Target, DUF1905 domain-containing protein: MTQSIAPKTDQINAADLVSGPITVTINRVTEGPPEQPFNFHMEETPGRAYRPSKSMRRVMVAAWGSNPAAYVGHSLTIYRNPDTKFGKERLGGIEISHMSHISKPTTVALTVTRGKRAPFTVKPLATTAPTPPADTSGREWLTELTLAADNLDAVSALFAAAKQAHAPAETVAAIRAVGKRISDAGKAGE

Starting minibinder: NGKSEAEIEAEYMGDVAEFERQAALEHKKMSKSSKLRHEIAVIIQLAMMATRERLALEAARRQ

Predicted starting complex, target first:
Amino acid sequence: MTQSIAPKTDQINAADLVSGPITVTINRVTEGPPEQPFNFHMEETPGRAYRPSKSMRRVMVAAWGSNPAAYVGHSLTIYRNPDTKFGKERLGGIEISHMSHISKPTTVALTVTRGKRAPFTVKPLATTAPTPPADTSGREWLTELTLAADNLDAVSALFAAAKQAHAPAETVAAIRAVGKRISDAGKAGE
Amino acid sequence: NGKSEAEIEAEYMGDVAEFERQAALEHKKMSKSSKLRHEIAVIIQLAMMATRERLALEAARRQ
């Protein structure tokens, strides 16, 4: 375990954002202690994780859902809010202004005190379209297609399943092409 | 792994061109009953080659 370099510099601090907001892309998620349970590692700040506050975690869940592993490949803009206090001092905190993979502003009621909430809004990161879900089925589609061979009913069922599972584009195209070829052969009467 | 994206794409396109040339020569020799199964096998092989290229491009982008 690398020891002498890491402790205070292994995360992004509000002080790092004094010169302005940065936009980052999450490339890995690791678990941390209960008070900061998630480390979001970013391409733009290697070796320095974003450890969101409870309030910002609620914002992230509202925008991207409850599974942090699905956040990989998503981008967000973070900035220093100089009015955030720690004790009696205004040391500033890290807040999120923009998030990818949302189509419209997302507003979250964040608790200020017991029984009182204030709205917090994040905006879409305008240049990023939502990424389709990746195939998590674990199926070997081209092997299944080989086994389906020239059986049109089997190929048709496989096509529907592959589309529903978000199989890779080249795979879906191959299943469709096989089905079309079988269908064309049947129309020729041969 | 050490190849540029351009090198990966050029190898893929060359491999596809050679595969299609040989597949067409083989197709001409086949009986009608064998041609459908051959065409299906060609489609599947081309998809496997496309998958390999996509994975190679993804690996090159991570370096």

All structures were generated by a model, and every effect on binding was predicted from those structures rather than measured.

## Mutant 1: D15->N and K35->R

Noted for D15->N with K35->R in the binder: predicted binding to the target strengthened. Neither position 15, in the binder's first helix, nor position 35, in its second, kept a stable contact with the target before or after. The pair removed a negative charge and the binder shifted, but the contacts did not explain the gain, and neither substitution could be credited alone. Both were carried forward in the parent sequence, the best design so far.

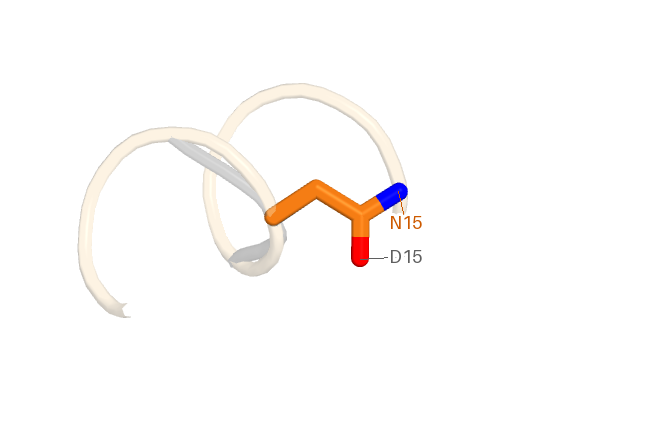
D15->N, with the old binder laid onto the new pose, the old side chain gray and the new one orange; target residues, blue in close-ups, were too distant to draw. In every panel, a dashed line is a polar contact in that particular model; the description keeps to bonds found in a majority of the models.

## Mutant 2: E9->Y and A47->T

Carrying E9->Y and A47->T, the binder formed a weaker predicted interaction than the parent sequence did. Binder A47, in the second helix, had rested against target L142. Threonine also reached target E170 and A174, but the binder moved and its T51 stopped packing against E170. A branched, partly polar side chain may have fitted poorly where alanine had sat. Position 9 made no lasting contact in either form, though its effect was not isolated. The pair was dropped.

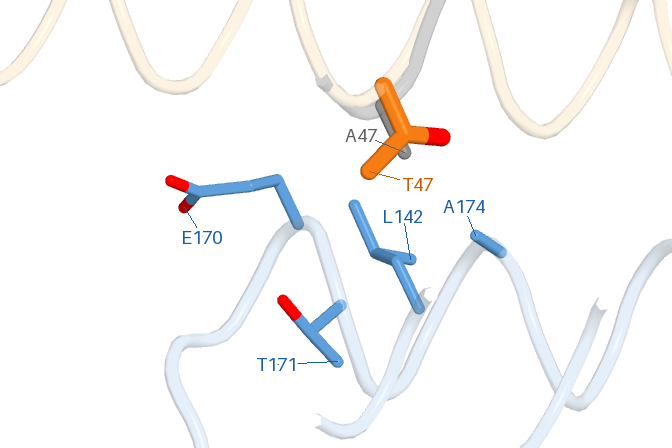
A47->T beside target L142, E170, T171 and A174.

## Mutant 3: I44->K and E53->N

I44->K with E53->N was flagged as much looser than the parent sequence in the prediction. Binder I44 had lain against target L145 and T146. In a different binding pose, K44 touched target L142 and T146 and hydrogen-bonded to the latter, while N53 grazed target D16, where E53 had had no regular partner. Putting a charge on the hydrophobic face of the helix was a plausible cause, although both positions changed together. Neither substitution was kept.

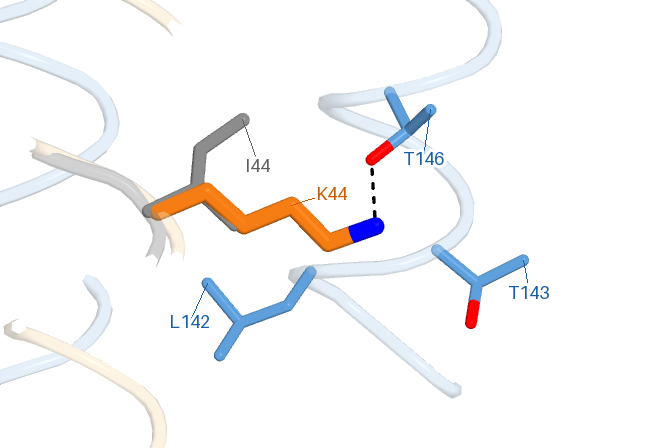
I44->K with target L142, T143 and T146, the old binder overlaid on the new pose.

## Mutant 4: R37->F and A47->M

When given R37->F and A47->M, the binder was expected to bind far less strongly. Binder R37 had formed a salt bridge with target D150, whereas phenylalanine could only lean against that acid. M47 extended beyond target L142 to E170, T171 and A174, and in the shifted pose binder I44 also met L142. The lost charge pair, crowding at position 47, or both may have outweighed the added contacts. The parent sequence stood.

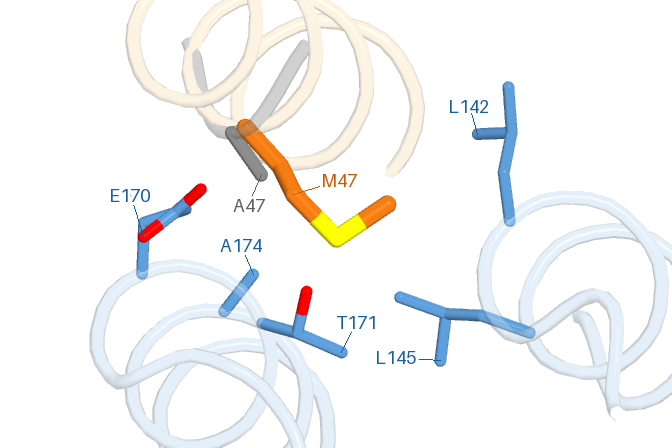
A47->M among target L142, L145, E170, T171 and A174, the old binder overlaid on the new pose.

## Mutant 5: L46->I

Noted for L46->I in the binder: computed binding weakened. This position in the second helix had no persistent target contact with either side chain, so the interface offered no explanation. Isoleucine branches next to the backbone and favors helices less than leucine does, which may have unsettled the helix that carried the binding residues. L46 was retained.

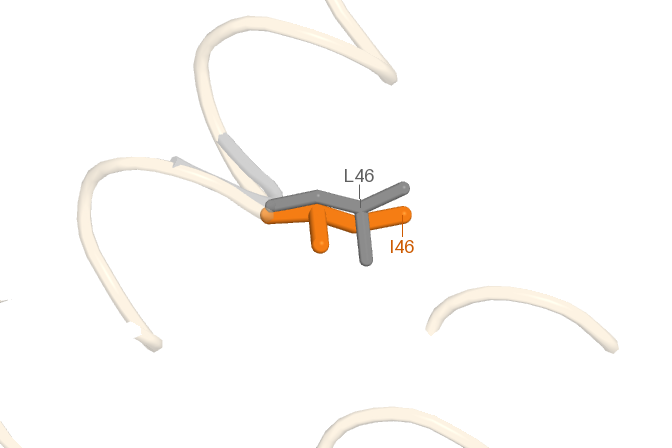
L46->I, the old binder overlaid on the new pose, with no target residue near enough to draw.

## Mutant 6: A50->P

Carrying A50->P, the binder had a far weaker modelled interaction than the parent sequence. Binder A50 had sat against target E170, but the mutant could not be placed reliably, leaving its contacts unknown. Proline lacks the backbone amide hydrogen needed within a helix, so it probably distorted this stretch of the binding surface. The substitution was discarded.

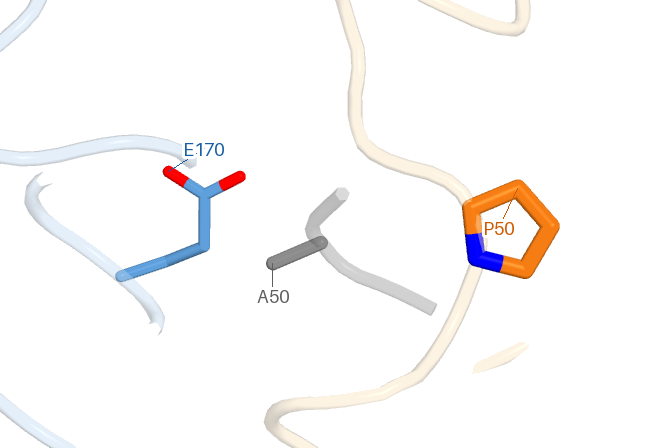
A50->P near target E170, the mutant laid onto the earlier design's pose.

## Mutant 7: R54->Q

R54->Q was flagged as likely to bind much more loosely, by prediction, than the parent sequence. Binder R54, late in the second helix, had packed against target P168 and E170 and formed a salt bridge with E170. No trustworthy pose emerged with glutamine. Because that side chain is shorter and neutral, the result suggested that arginine's charge, its reach, or both helped anchor this end of the helix. R54 stayed.

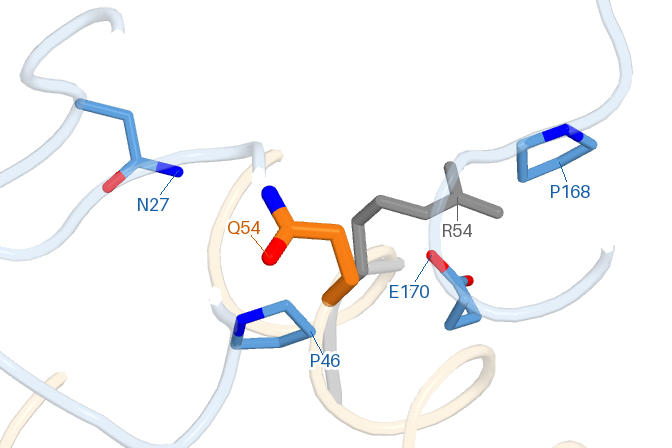
R54->Q with target N27, P46, P168 and E170, the mutant laid onto the earlier design's pose.

## Mutant 8: I44->L

With I44->L introduced, the binder was predicted to bind less strongly. Leucine met the same target residues as isoleucine, L145 and T146, but the pose shifted, separating binder M48 from target L142 and undoing the packing of binder T51 against target E170. The two side chains are alike in size and hydrophobicity, so shape appeared to matter here, perhaps by setting how the rest of the helix lay. I44 was kept.

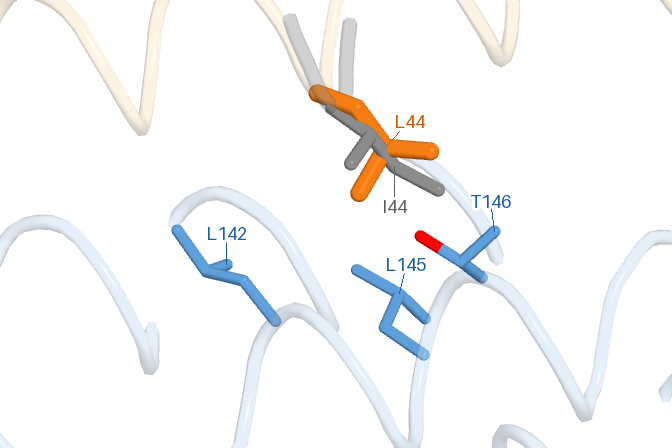
I44->L beside target L142, L145 and T146.

## Mutant 9: A50->Y

Noted for A50->Y in the binder: predicted binding stayed about as it was. Tyrosine lay against target E170 as alanine had, while the binder shifted and its T51 lost its packing against E170, a loss that evidently need not be costly. Room for an aromatic ring suggested that proline's problem at position 50 had been its backbone rather than its size. The parent sequence was unchanged.

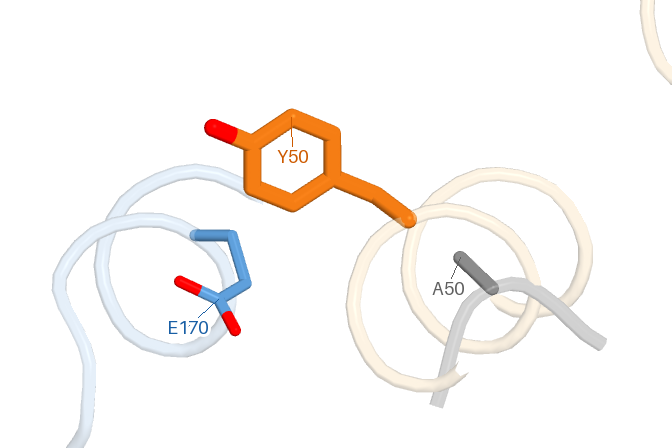
A50->Y next to target E170.

## Mutant 10: E39->P

Carrying E39->P, the binder made a far weaker computed interaction than the parent sequence. Binder E39, early in the second helix, had lain along target R181 and formed a salt bridge with it. The model found no dependable placement for the mutant. Proline removed the negative charge and probably disturbed the helix as well, and this mutant could not separate those effects. It was set aside.

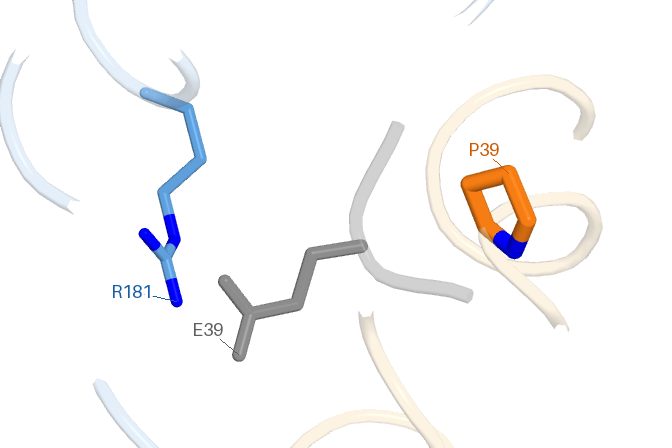
E39->P near target R181, the mutant laid onto the earlier design's pose.

## Mutant 11: V16->F

V16->F was flagged as looser in the model than the parent sequence. Binder V16, in the first helix, had had no consistent partner on the target. Phenylalanine reached target S66 and N67, outside the patch bound by the second helix, and the pose shifted. Those small polar residues offer a ring little hydrophobic surface, so the new contact may not have repaid the movement. V16 was retained.

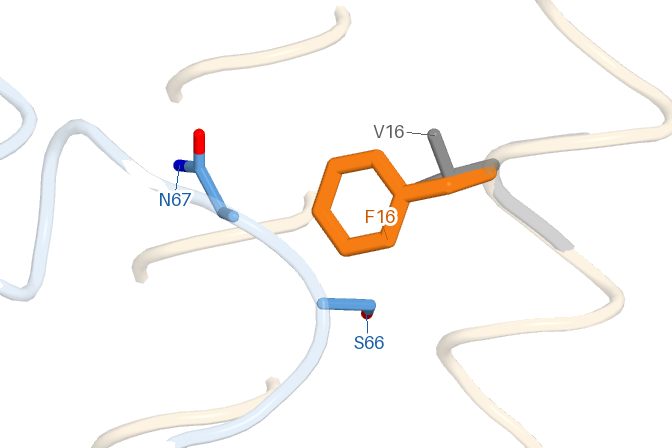
V16->F with target S66 and N67, the old binder overlaid on the new pose.

## Mutant 12: S31->P

Once S31->P was made, the binder was expected to bind more strongly. Position 31 lay in the loop between the binder's helices, and neither residue there held a contact with the target, so direct interactions did not account for the gain. The pose did shift. Proline restricts the backbone, and in a loop it may have helped hold the helices in a favorable arrangement. This mutant became the parent sequence.

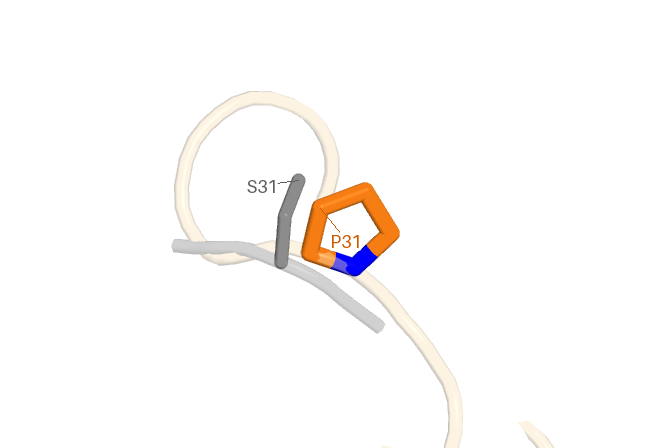
S31->P, the old binder overlaid on the new pose, with no target residue within drawing range.

## Mutant 13: L25->K

Carrying L25->K, the binder formed a predicted interaction that roughly matched that of the new parent sequence. The pose moved, but neither leucine nor lysine at this site in the first helix engaged the target steadily. That probably explained why exchanging a hydrophobic side chain for a charged one mattered so little. The substitution was not carried forward.

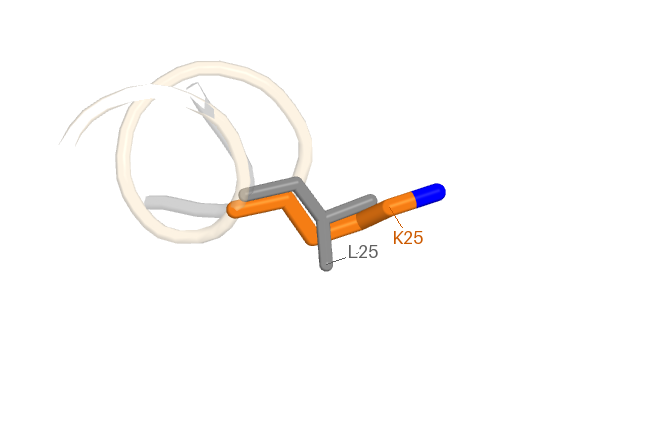
L25->K, the old binder overlaid on the new pose, with the target too far away to draw.

## Mutant 14: H38->F

H38->F was flagged as about indistinguishable from the parent sequence in predicted binding. Although position 38 belonged to the second helix, neither ring made a sustained contact with the target. The binder shifted and its L36 gained a contact with target D150, with no evident benefit, perhaps because an acid is a poor partner for leucine. H38 stayed.

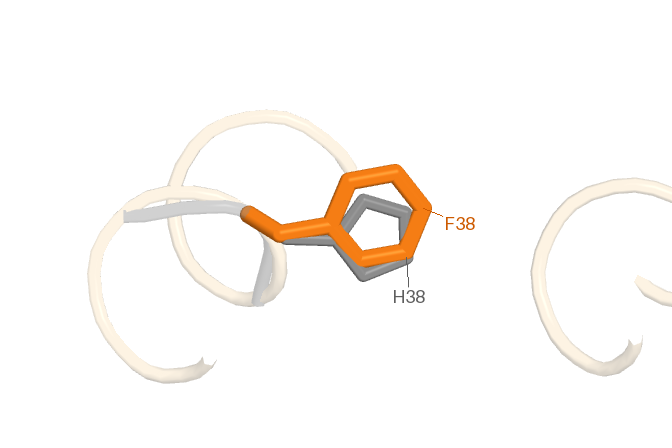
H38->F, the old binder overlaid on the new pose, with no target residue close enough to show.

## Mutant 15: R54->Y

When given R54->Y, the binder was predicted to bind far less strongly. Tyrosine kept neither arginine's packing against target P168 and E170 nor its salt bridge to E170. In the shifted pose, binder A50 and T51 also came away from E170, and the hydrogen bond from T51 was lost. With both glutamine and tyrosine faring badly, the likeliest reading was that position 54 needed a long, positively charged side chain. R54 was kept.

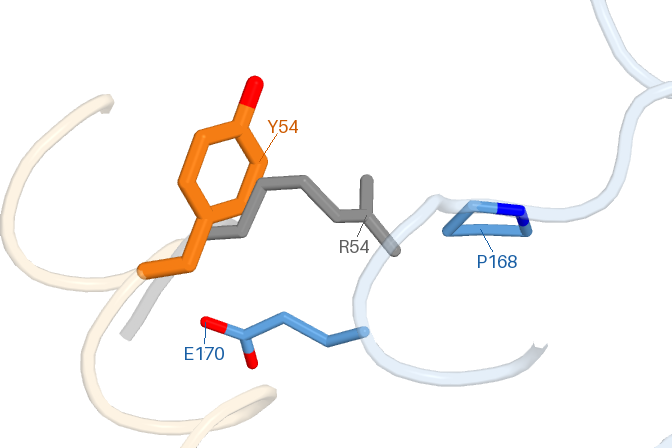
R54->Y with target P168 and E170.

## Mutant 16: A47->K and T51->V

Noted for A47->K with T51->V in the binder: modelled binding weakened greatly. K47 met target A174 instead of L142. Valine, lacking threonine's hydroxyl, lost the hydrogen bond to target E170 and only brushed it. As the binder shifted, its R37 came against target D150, but its E39, I43 and A50 lost their packing against target R181, A174 and E170, respectively. A long charged residue in a snug site, the missing hydrogen bond, or both could have been responsible. The pair was dropped.

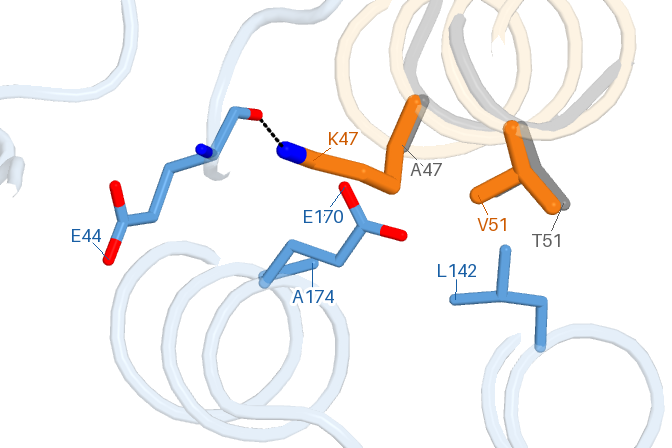
A47->K and T51->V with target E44, L142, E170 and A174, the old binder overlaid on the new pose.

## Mutant 17: I40->L

Carrying I40->L, the binder had a computed interaction about equal to that of the parent sequence. Leucine preserved isoleucine's contacts with target D150, V178 and I182 and added one with R181. This partly hydrophobic patch seemed less selective about shape than the one facing binder position 44, where the same exchange had been unfavorable. The parent sequence kept I40.

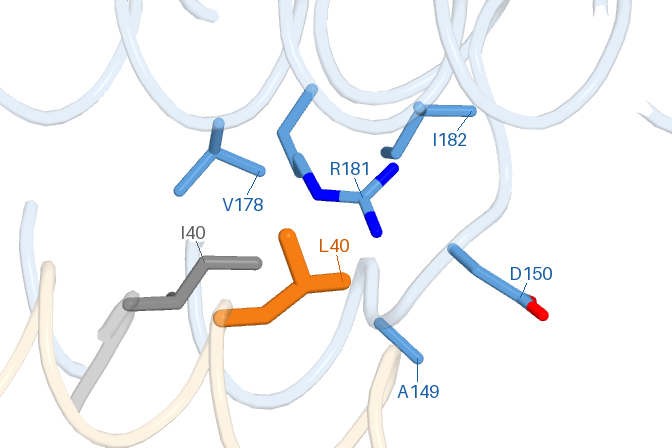
I40->L among target A149, D150, V178, R181 and I182.

## Mutant 18: E39->Y

E39->Y was flagged as looser than the parent sequence in predicted binding. Tyrosine still lay against target R181 but could not form the salt bridge, and a new contact between binder L36 and target I182 did not make up the difference. The charge pair therefore seemed useful in itself, while the larger loss with proline was consistent with added damage to the helix. E39 was retained.

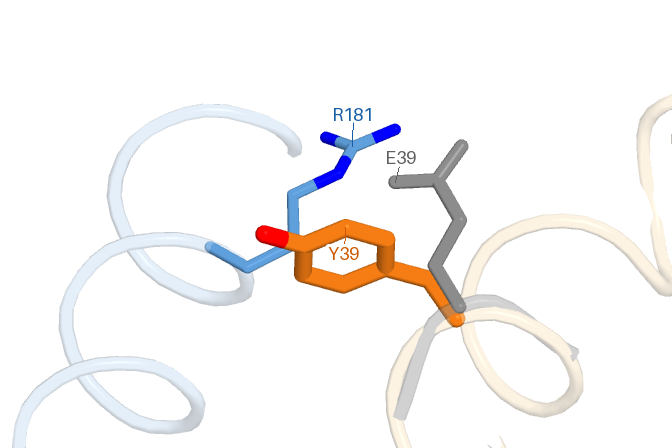
E39->Y next to target R181.

## Final design

The best design was mutant 12, which carried D15->N, S31->P and K35->R. Its predicted binding was far better than that of the starting minibinder, and its interface was modelled with confidence.

Final sequence: NGKSEAEIEAEYMGNVAEFERQAALEHKKMPKSSRLRHEIAVIIQLAMMATRERLALEAARRQ

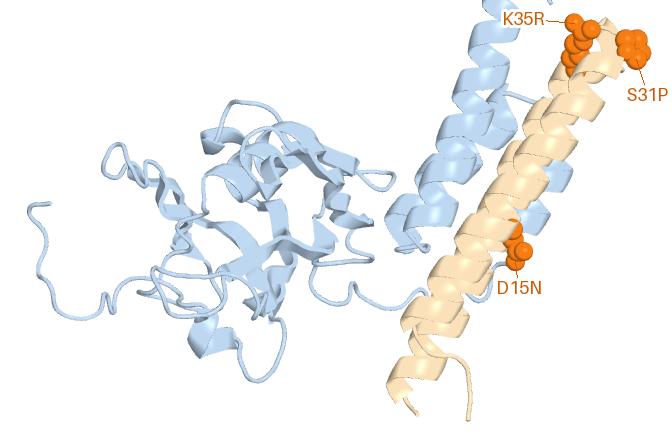
The final complex, with the target pale blue, the binder pale orange and the side chains changed by D15->N, S31->P and K35->R as orange spheres.

## What the predictions favored

The predictions favored one binder helix laid across a largely helical target surface, with a hydrophobic middle. Binder I40 met target D150, V178 and I182; I43 met A174, A177 and V178; I44 met L145 and T146; and A47 and M48 shared L142. Position 40 accepted isoleucine or leucine, whereas position 44 preferred isoleucine. Alanine looked safest at 47, although every larger residue there was tested alongside another substitution.

Salt bridges flanked this middle. At one end, the predictions favored an acid at binder position 39 facing target R181, with binder L36 packed against R181 and A185. At the other, they favored arginine at 54 facing target E170, which also took a hydrogen bond from binder T51. Nearby position 50 accepted alanine or tyrosine. The starting salt bridge between binder R37 and target D150 was absent from the final interface.

The predictions argued against proline within the binding helix, against neutral replacements for E39 or R54 and, less certainly, against lysine on the hydrophobic face. Extra contacts alone did not mean better predicted binding. Both gains came from positions without stable target contacts, one of them through a loop proline, so the favored design preserved the residues of the binding face and adjusted the scaffold around them.